The target is the putative mRNA interferase YoeB from Bacteroidota.

Target sequence: MEDETYKLKYSDEYLNHLKKHLKSGQRKVLAKIDSLLDEIETHPTTGTGQVEPLKGYGERNVYSRRIDKKHRLTYEVFEEERYIEILSAYGHYE

Starting nanobody, numbered sequentially along its chain: EVQLVESGGGVVQPGGSLRLSCAASGFTFALYNMYWYRQAAGIERELIARISFIGNIYYVDSVKGRFTISRDNSENTMYLQMNSLRAEDTGLYYCAKDAPAGDVTVDGIWGQGTLVTVSS

Folding the sequences together gives this model.
Amino acid sequence: MEDETYKLKYSDEYLNHLKKHLKSGQRKVLAKIDSLLDEIETHPTTGTGQVEPLKGYGERNVYSRRIDKKHRLTYEVFEEERYIEILSAYGHYE
Amino acid sequence: EVQLVESGGGVVQPGGSLRLSCAASGFTFALYNMYWYRQAAGIERELIARISFIGNIYYVDSVKGRFTISRDNSENTMYLQMNSLRAEDTGLYYCAKDAPAGDVTVDGIWGQGTLVTVSS
Repeated sequence: MEDETYKLKYSDEYLNHLKKHLKSGQRKVLAKIDSLLDEIETHPTTGTGQVEPLKGYGERNVYSRRIDKKHRLTYEVFEEERYIEILSAYGHYE
Repeated sequence: EVQLVESGGGVVQPGGSLRLSCAASGFTFALYNMYWYRQAAGIERELIARISFIGNIYYVDSVKGRFTISRDNSENTMYLQMNSLRAEDTGLYYCAKDAPAGDVTVDGIWGQGTLVTVSS
């Protein structure tokens, strides 16, 4: 078990996305988000959800994980500060 | 302003029970994972229990089966029911709203804690 965890900070956009899923009764989506956050706290760049770095953010370390076929969880890793900002949890473009 | 206020601590005998509360304000409580920590004299705070925003629960082995974490999102409150208390459970008990790294949270958002003393 990894003993060191990362601090999670939630963006306003993520919080709005989470509210949407809660209001819509999206139980499986919410359960996957919960599972992904648990993994991200301990191993932010490995695990389930087809973890991949996102292009187009320059030097920012932004990653994506699959929630389901419609939705992705995106987040930024700040390794030196040992925290992660959760950026979005609704929709995707592929 | 984010505030977390712990209460319900006290002095109990070994084998006794206490119920702790964490009253939260200043943020949308229902969207956050919530955590209980404790700190015995001379050691760092340790995570003891977590309850996620959808109600999934984790306990450390030393409290598993004796402690029960719960939350009431309508009251913005998290609880810790502590049964079968032991002397080694003595300490200050804190709640937190962010996953801390080590023994410190980002922005230092801890309550004052509530003291639990287990003694005969």

None of these binders has been made or assayed; all structures and binding outcomes are predictions.

## Mutant 1: A101→M

Binding to the target under A101→M, in CDR3, is predicted to be impaired. Alanine rests against target K7, whereas methionine gives up that contact and only grazes target Y83. The longer side chain apparently finds no compensating surface, and the starting nanobody remains the baseline.

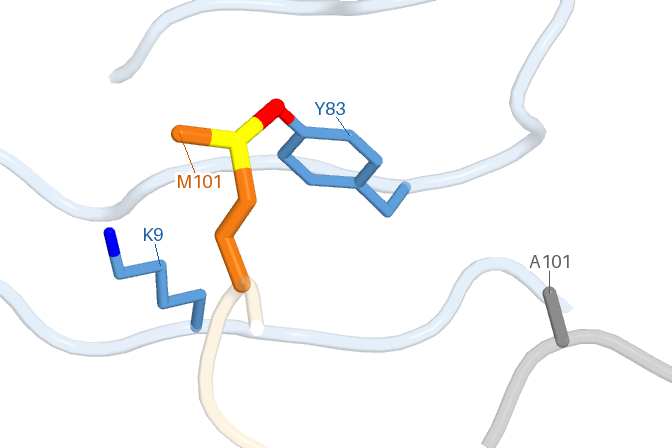
A101→M near target K9 and Y83, with the old binder overlaid on the new pose, the old side chain gray, the new one orange and target residues blue. These views use one predicted model apiece and draw its polar contacts as dashes; the text goes by what most predictions agree on, which may be fewer bonds.

## Mutant 2: L31→F and F53→K

Predicted affinity after L31→F in CDR1 and F53→K in CDR2 stands far below that of the baseline. L31 originally lies against target L15, L18 and K19, and F53 against target L18, L30, I33 and D34. The mutant cannot be placed reliably. Burying lysine on this largely hydrophobic helical surface is probably costly, although the bulkier residue at 31 may contribute.

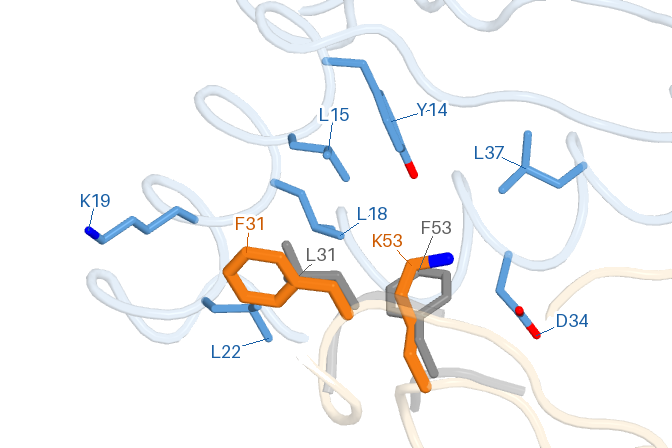
L31→F and F53→K, with target L15, L18, K19 and D34.

## Mutant 3: S52→D and N56→D

In terms of predicted binding, the CDR2 pair S52→D and N56→D is a large step backward. Both original residues hydrogen-bond to target D34. The aspartates instead bring negative charge beside it, and binder D52 also approaches target D38. Repulsion in place of hydrogen bonding is the likely explanation.

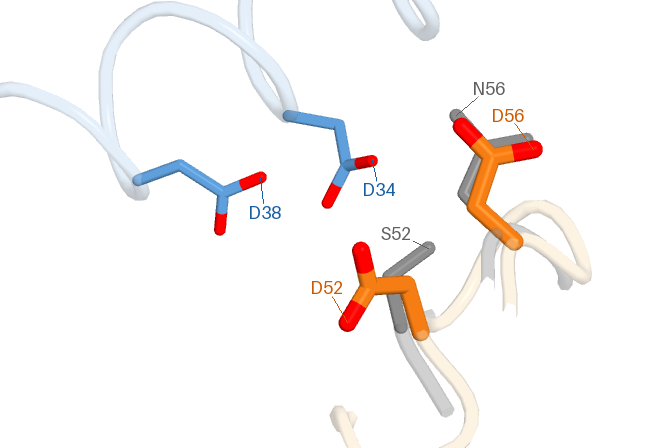
S52→D and N56→D beside target D34 and D38.

## Mutant 4: R50→G and F53→G

As a result of R50→G and F53→G in CDR2, computed affinity decreases sharply. Glycine can supply neither the arginine's salt bridge to target D38 nor the phenylalanine's hydrophobic packing, and no dependable pose emerges. Either loss could matter, as could added loop flexibility.

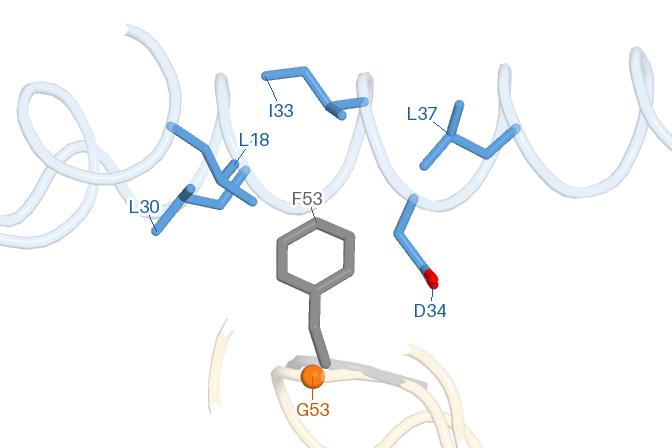
F53→G overlaid on the earlier pose, with target L18, L30, I33, D34 and L37.

## Mutant 5: P100→R and V106→S

Together, P100→R and V106→S in CDR3 make predicted binding stronger. Proline only brushes target T5 and K7, while the long, positive arginine forms a salt bridge with target D12. Serine retains little of valine's contact with target K7, so the salt bridge is the more plausible source of the gain, though this pair cannot establish that. Both replacements enter the baseline.

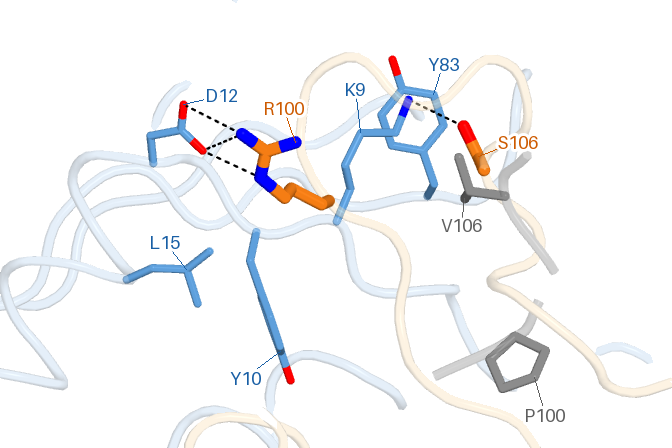
P100→R and V106→S near target K9, Y10, D12, L15 and Y83, with the old binder overlaid on the new pose.

## Mutant 6: F53→H

Benchmarked against the baseline, the CDR2 mutant F53→H ranks far lower for predicted binding. Its position on the target is uncertain. Histidine keeps a ring but is smaller and more polar, which probably suits target L18, L30 and I33 poorly. Here a change at 53 alone is enough to cause a large loss.

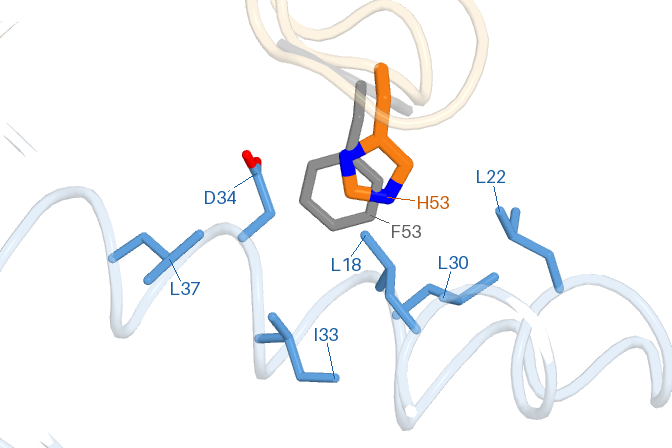
F53→H overlaid on the earlier pose, among target L18, L30, I33 and D34.

## Mutant 7: Y32→R and F53→L

Modelled binding under Y32→R in CDR1 and F53→L in CDR2 is severely impaired. In the baseline, Y32 nestles against target Y10 and L15; the mutant yields no trustworthy arrangement to compare. Arginine would put charge on that surface, while leucine at 53 stays hydrophobic but lacks a broad aromatic face.

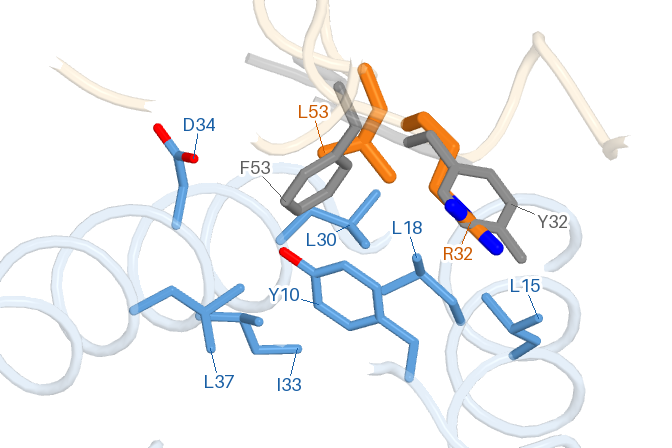
Y32→R and F53→L, with target Y10, L15, L18, L30 and I33.

## Mutant 8: Y32→W and F53→I

Expected affinity after Y32→W and F53→I stands far below that of the baseline. Tryptophan still meets target Y10 and L15, but isoleucine keeps only target L18 and L30, losing I33 and D34. The binder shifts, and its S52 no longer hydrogen-bonds to target D34. New polar contacts with target D34 and R27 apparently cannot offset the disturbed fit.

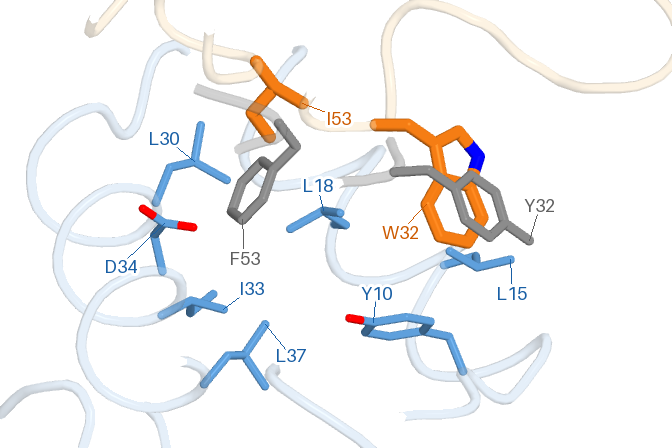
Y32→W and F53→I, with target Y10, L15, L18, L30, I33 and D34.

## Mutant 9: L31→G

For predicted binding, L31→G in CDR1 is a major step backward. Where leucine presses against target L15, L18 and K19, glycine merely skims the surface. The pose moves, separating binder S52 from target D34 and binder F53 from target L30, although R100 gains a salt bridge to target E41. Leucine thus seems to help hold CDR2 in register too.

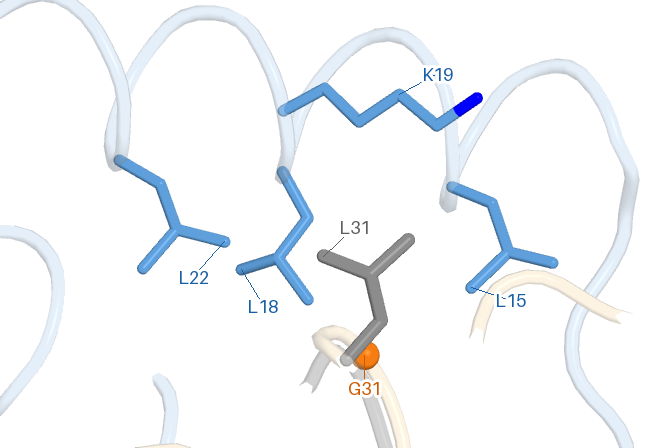
L31→G beside target L15, L18, K19 and L22.

## Mutant 10: A99→L and T105→G

With A99→L and T105→G in CDR3, predicted affinity increases. Position 99 keeps its backbone hydrogen bonds to the target strand at L8 and Y10, and leucine extends the packing from target K9 to K7 as well. Lysine's hydrocarbon stem can suit such a nonpolar neighbor. Neither residue at 105 makes a steady contact, but glycine could help by altering the loop's shape. Both replacements are carried forward.

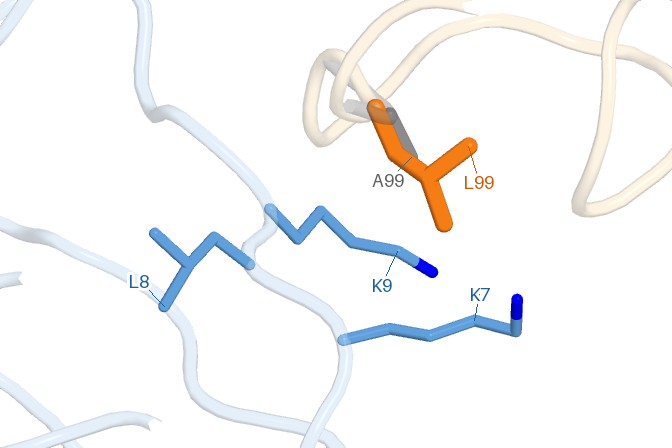
A99→L alongside target K7, L8 and K9.

## Mutant 11: D98→F and R100→K

The CDR3 replacements D98→F and R100→K make modelled binding much weaker. Phenylalanine still touches target L8 but loses aspartate's hydrogen bond to target Y10. Lysine, despite its positive charge, abandons target D12 and L15 for glancing contact with T5 and K7. Binder L99 also loses its backbone bond to target L8, suggesting that the pair loosens the strand pairing.

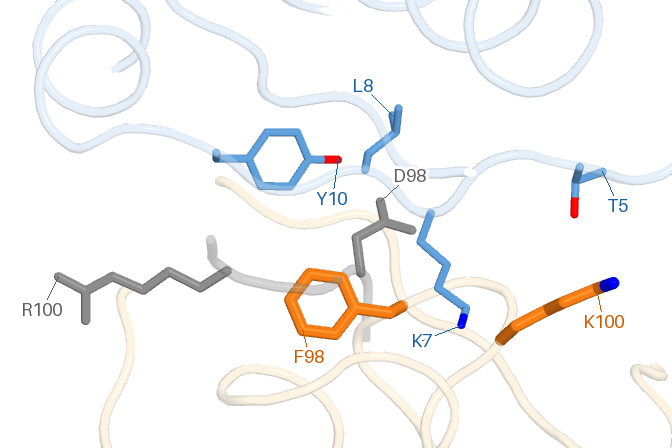
D98→F and R100→K near target T5, K7, L8 and Y10, with the old binder overlaid on the new pose.

## Mutant 12: L31→V and Y32→L

Compared with the baseline, the CDR1 mutant carrying L31→V and Y32→L ranks far lower for predicted binding. Valine preserves the contacts at 31 and adds target L22, but L32 loses target Y10 and scarcely reaches L15. Binder R50 and S52 also lose their links to target E41 and D34, respectively. The missing aromatic ring is a reasonable suspect, though it is not tested alone.

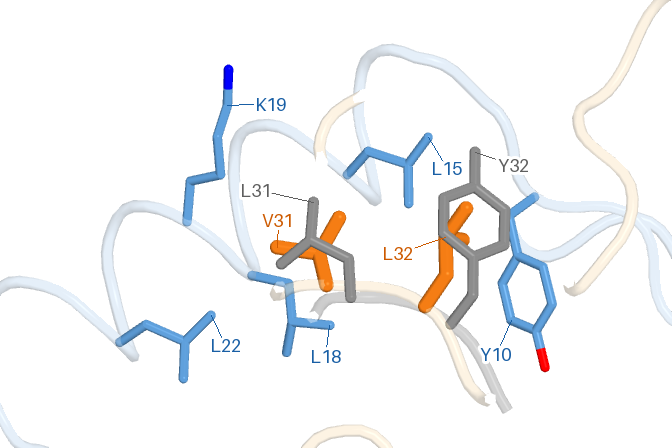
L31→V and Y32→L, with target Y10, L15, L18, K19 and L22.

## Mutant 13: R100→P

Binding under R100→P, which restores the original CDR3 residue, is predicted to be greatly impaired. The salt bridge to target D12 and packing against target L15 give way to faint contact with K9 and Y10. This reversal isolates the value of arginine over proline in the current baseline, though proline's backbone constraint may be part of the difference.

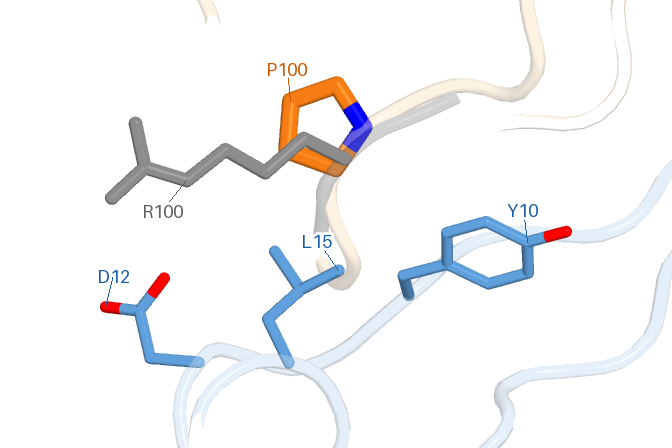
R100→P near target Y10, D12 and L15.

## Mutant 14: Y32→L and L99→W

Computed affinity after Y32→L in CDR1 and L99→W in CDR3 falls far below that of the baseline. Leucine at 32 again makes only marginal contact, here with target Y10 and L15. Tryptophan still lies against target K7 and K9, but the backbone bond to target L8 disappears. Too little bulk at 32 and too much at 99 may both contribute.

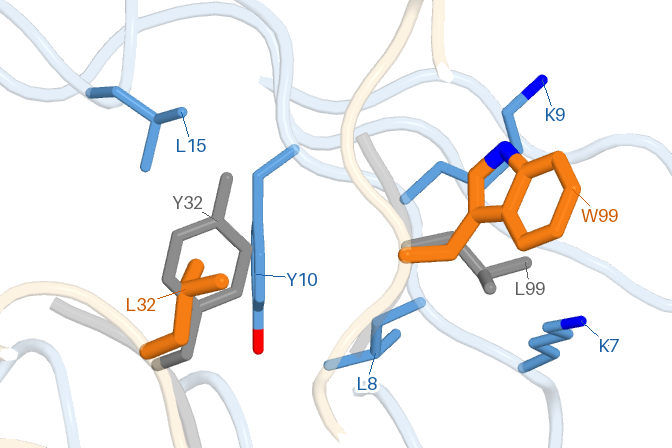
Y32→L and L99→W, with target K7, L8, K9, Y10 and L15.

## Mutant 15: G108→Y

In terms of predicted binding, G108→Y in CDR3 is an improvement over the baseline. Glycine has no steady partner, whereas tyrosine settles against target K7. Nearby, binder G105 and S106 gain backbone hydrogen bonds to target K9 and K7, respectively, and S106 meets target Y83, although A101 leaves target E85. The ring probably adds surface while steadying the loop, and it joins the baseline.

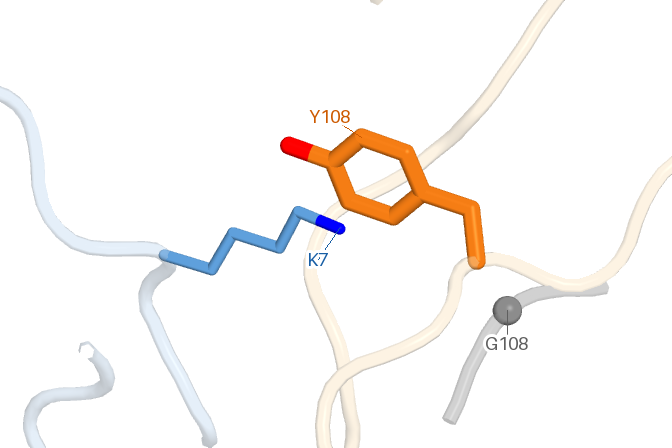
G108→Y beside target K7.

## Mutant 16: Y58→W and L99→F

As a result of Y58→W in CDR2 and L99→F in CDR3, expected affinity decreases. Tryptophan loses tyrosine's contact with target M1. Phenylalanine keeps the strand hydrogen bonds and adds packing against target L8, while binder A101 gains contact with target S11 and E85. However, R100 parts from target L15, and the losses apparently outweigh the additions.

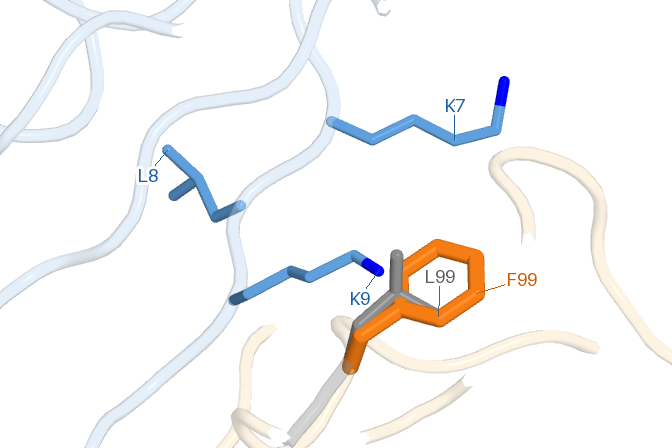
L99→F alongside target K7, L8 and K9.

## Mutant 17: Y35→R

Y35→R in CDR1 makes little difference to predicted binding. Tyrosine hardly reaches target E41, whereas arginine forms a salt bridge with it. Binder D98 now also lies near that glutamate, so repulsion, or the cost of stripping water from the charges, may cancel the benefit. The baseline stays unchanged.

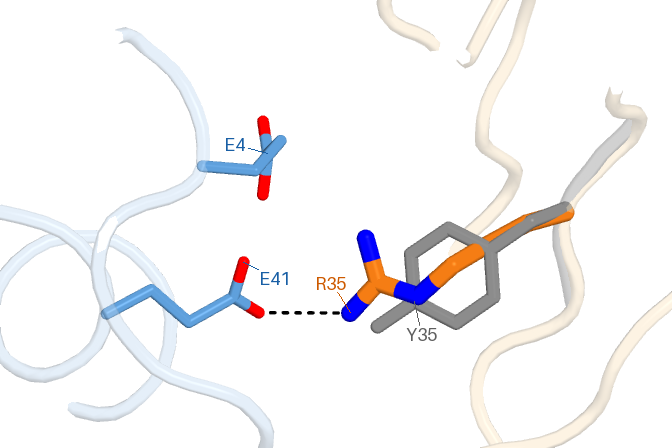
Y35→R with target E4 and E41.

## The resulting design

The best design is mutant 15, which carries A99→L, P100→R, T105→G, V106→S and G108→Y. Its interface is confidently modelled, and its predicted binding is far better than that of the starting nanobody.

Final sequence: EVQLVESGGGVVQPGGSLRLSCAASGFTFALYNMYWYRQAAGIERELIARISFIGNIYYVDSVKGRFTISRDNSENTMYLQMNSLRAEDTGLYYCAKDLRAGDVGSDYIWGQGTLVTVSS

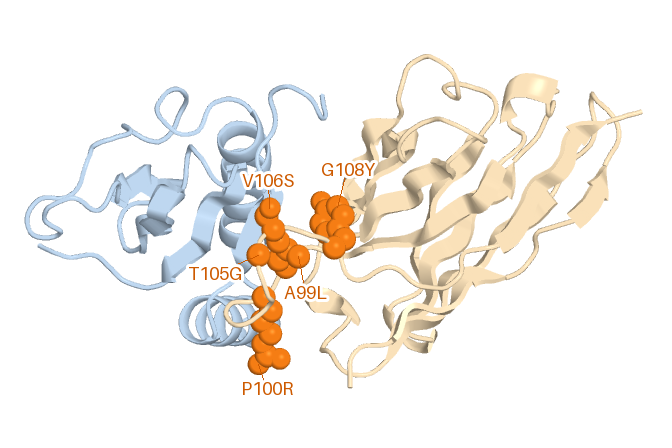
The final complex, with the target pale blue, the binder pale orange and side chains that differ from the start as orange spheres.

On the target's helices, the predictions favor hydrophobic side chains of a particular fit: binder L31 and Y32 around target L15, and F53 against target L18, L30 and I33. Every mutant that alters one of these positions fares much worse, although Y32 is never replaced alone. The neighboring acidic residues favor neutral hydrogen-bond donors at binder 52 and 56 for target D34, and arginine at 50 for target D38 and E41.

Along the target's strand, the predictions favor a CDR3 that preserves backbone pairing with target L8 and Y10. It presents aspartate at 98 to target Y10, leucine at 99 to target K7 and K9, arginine at 100 to target D12, and tyrosine at 108 to target K7. They disfavor acids facing target D34, smaller or more polar residues at the hydrophobic anchors, and added bulk that displaces existing contacts.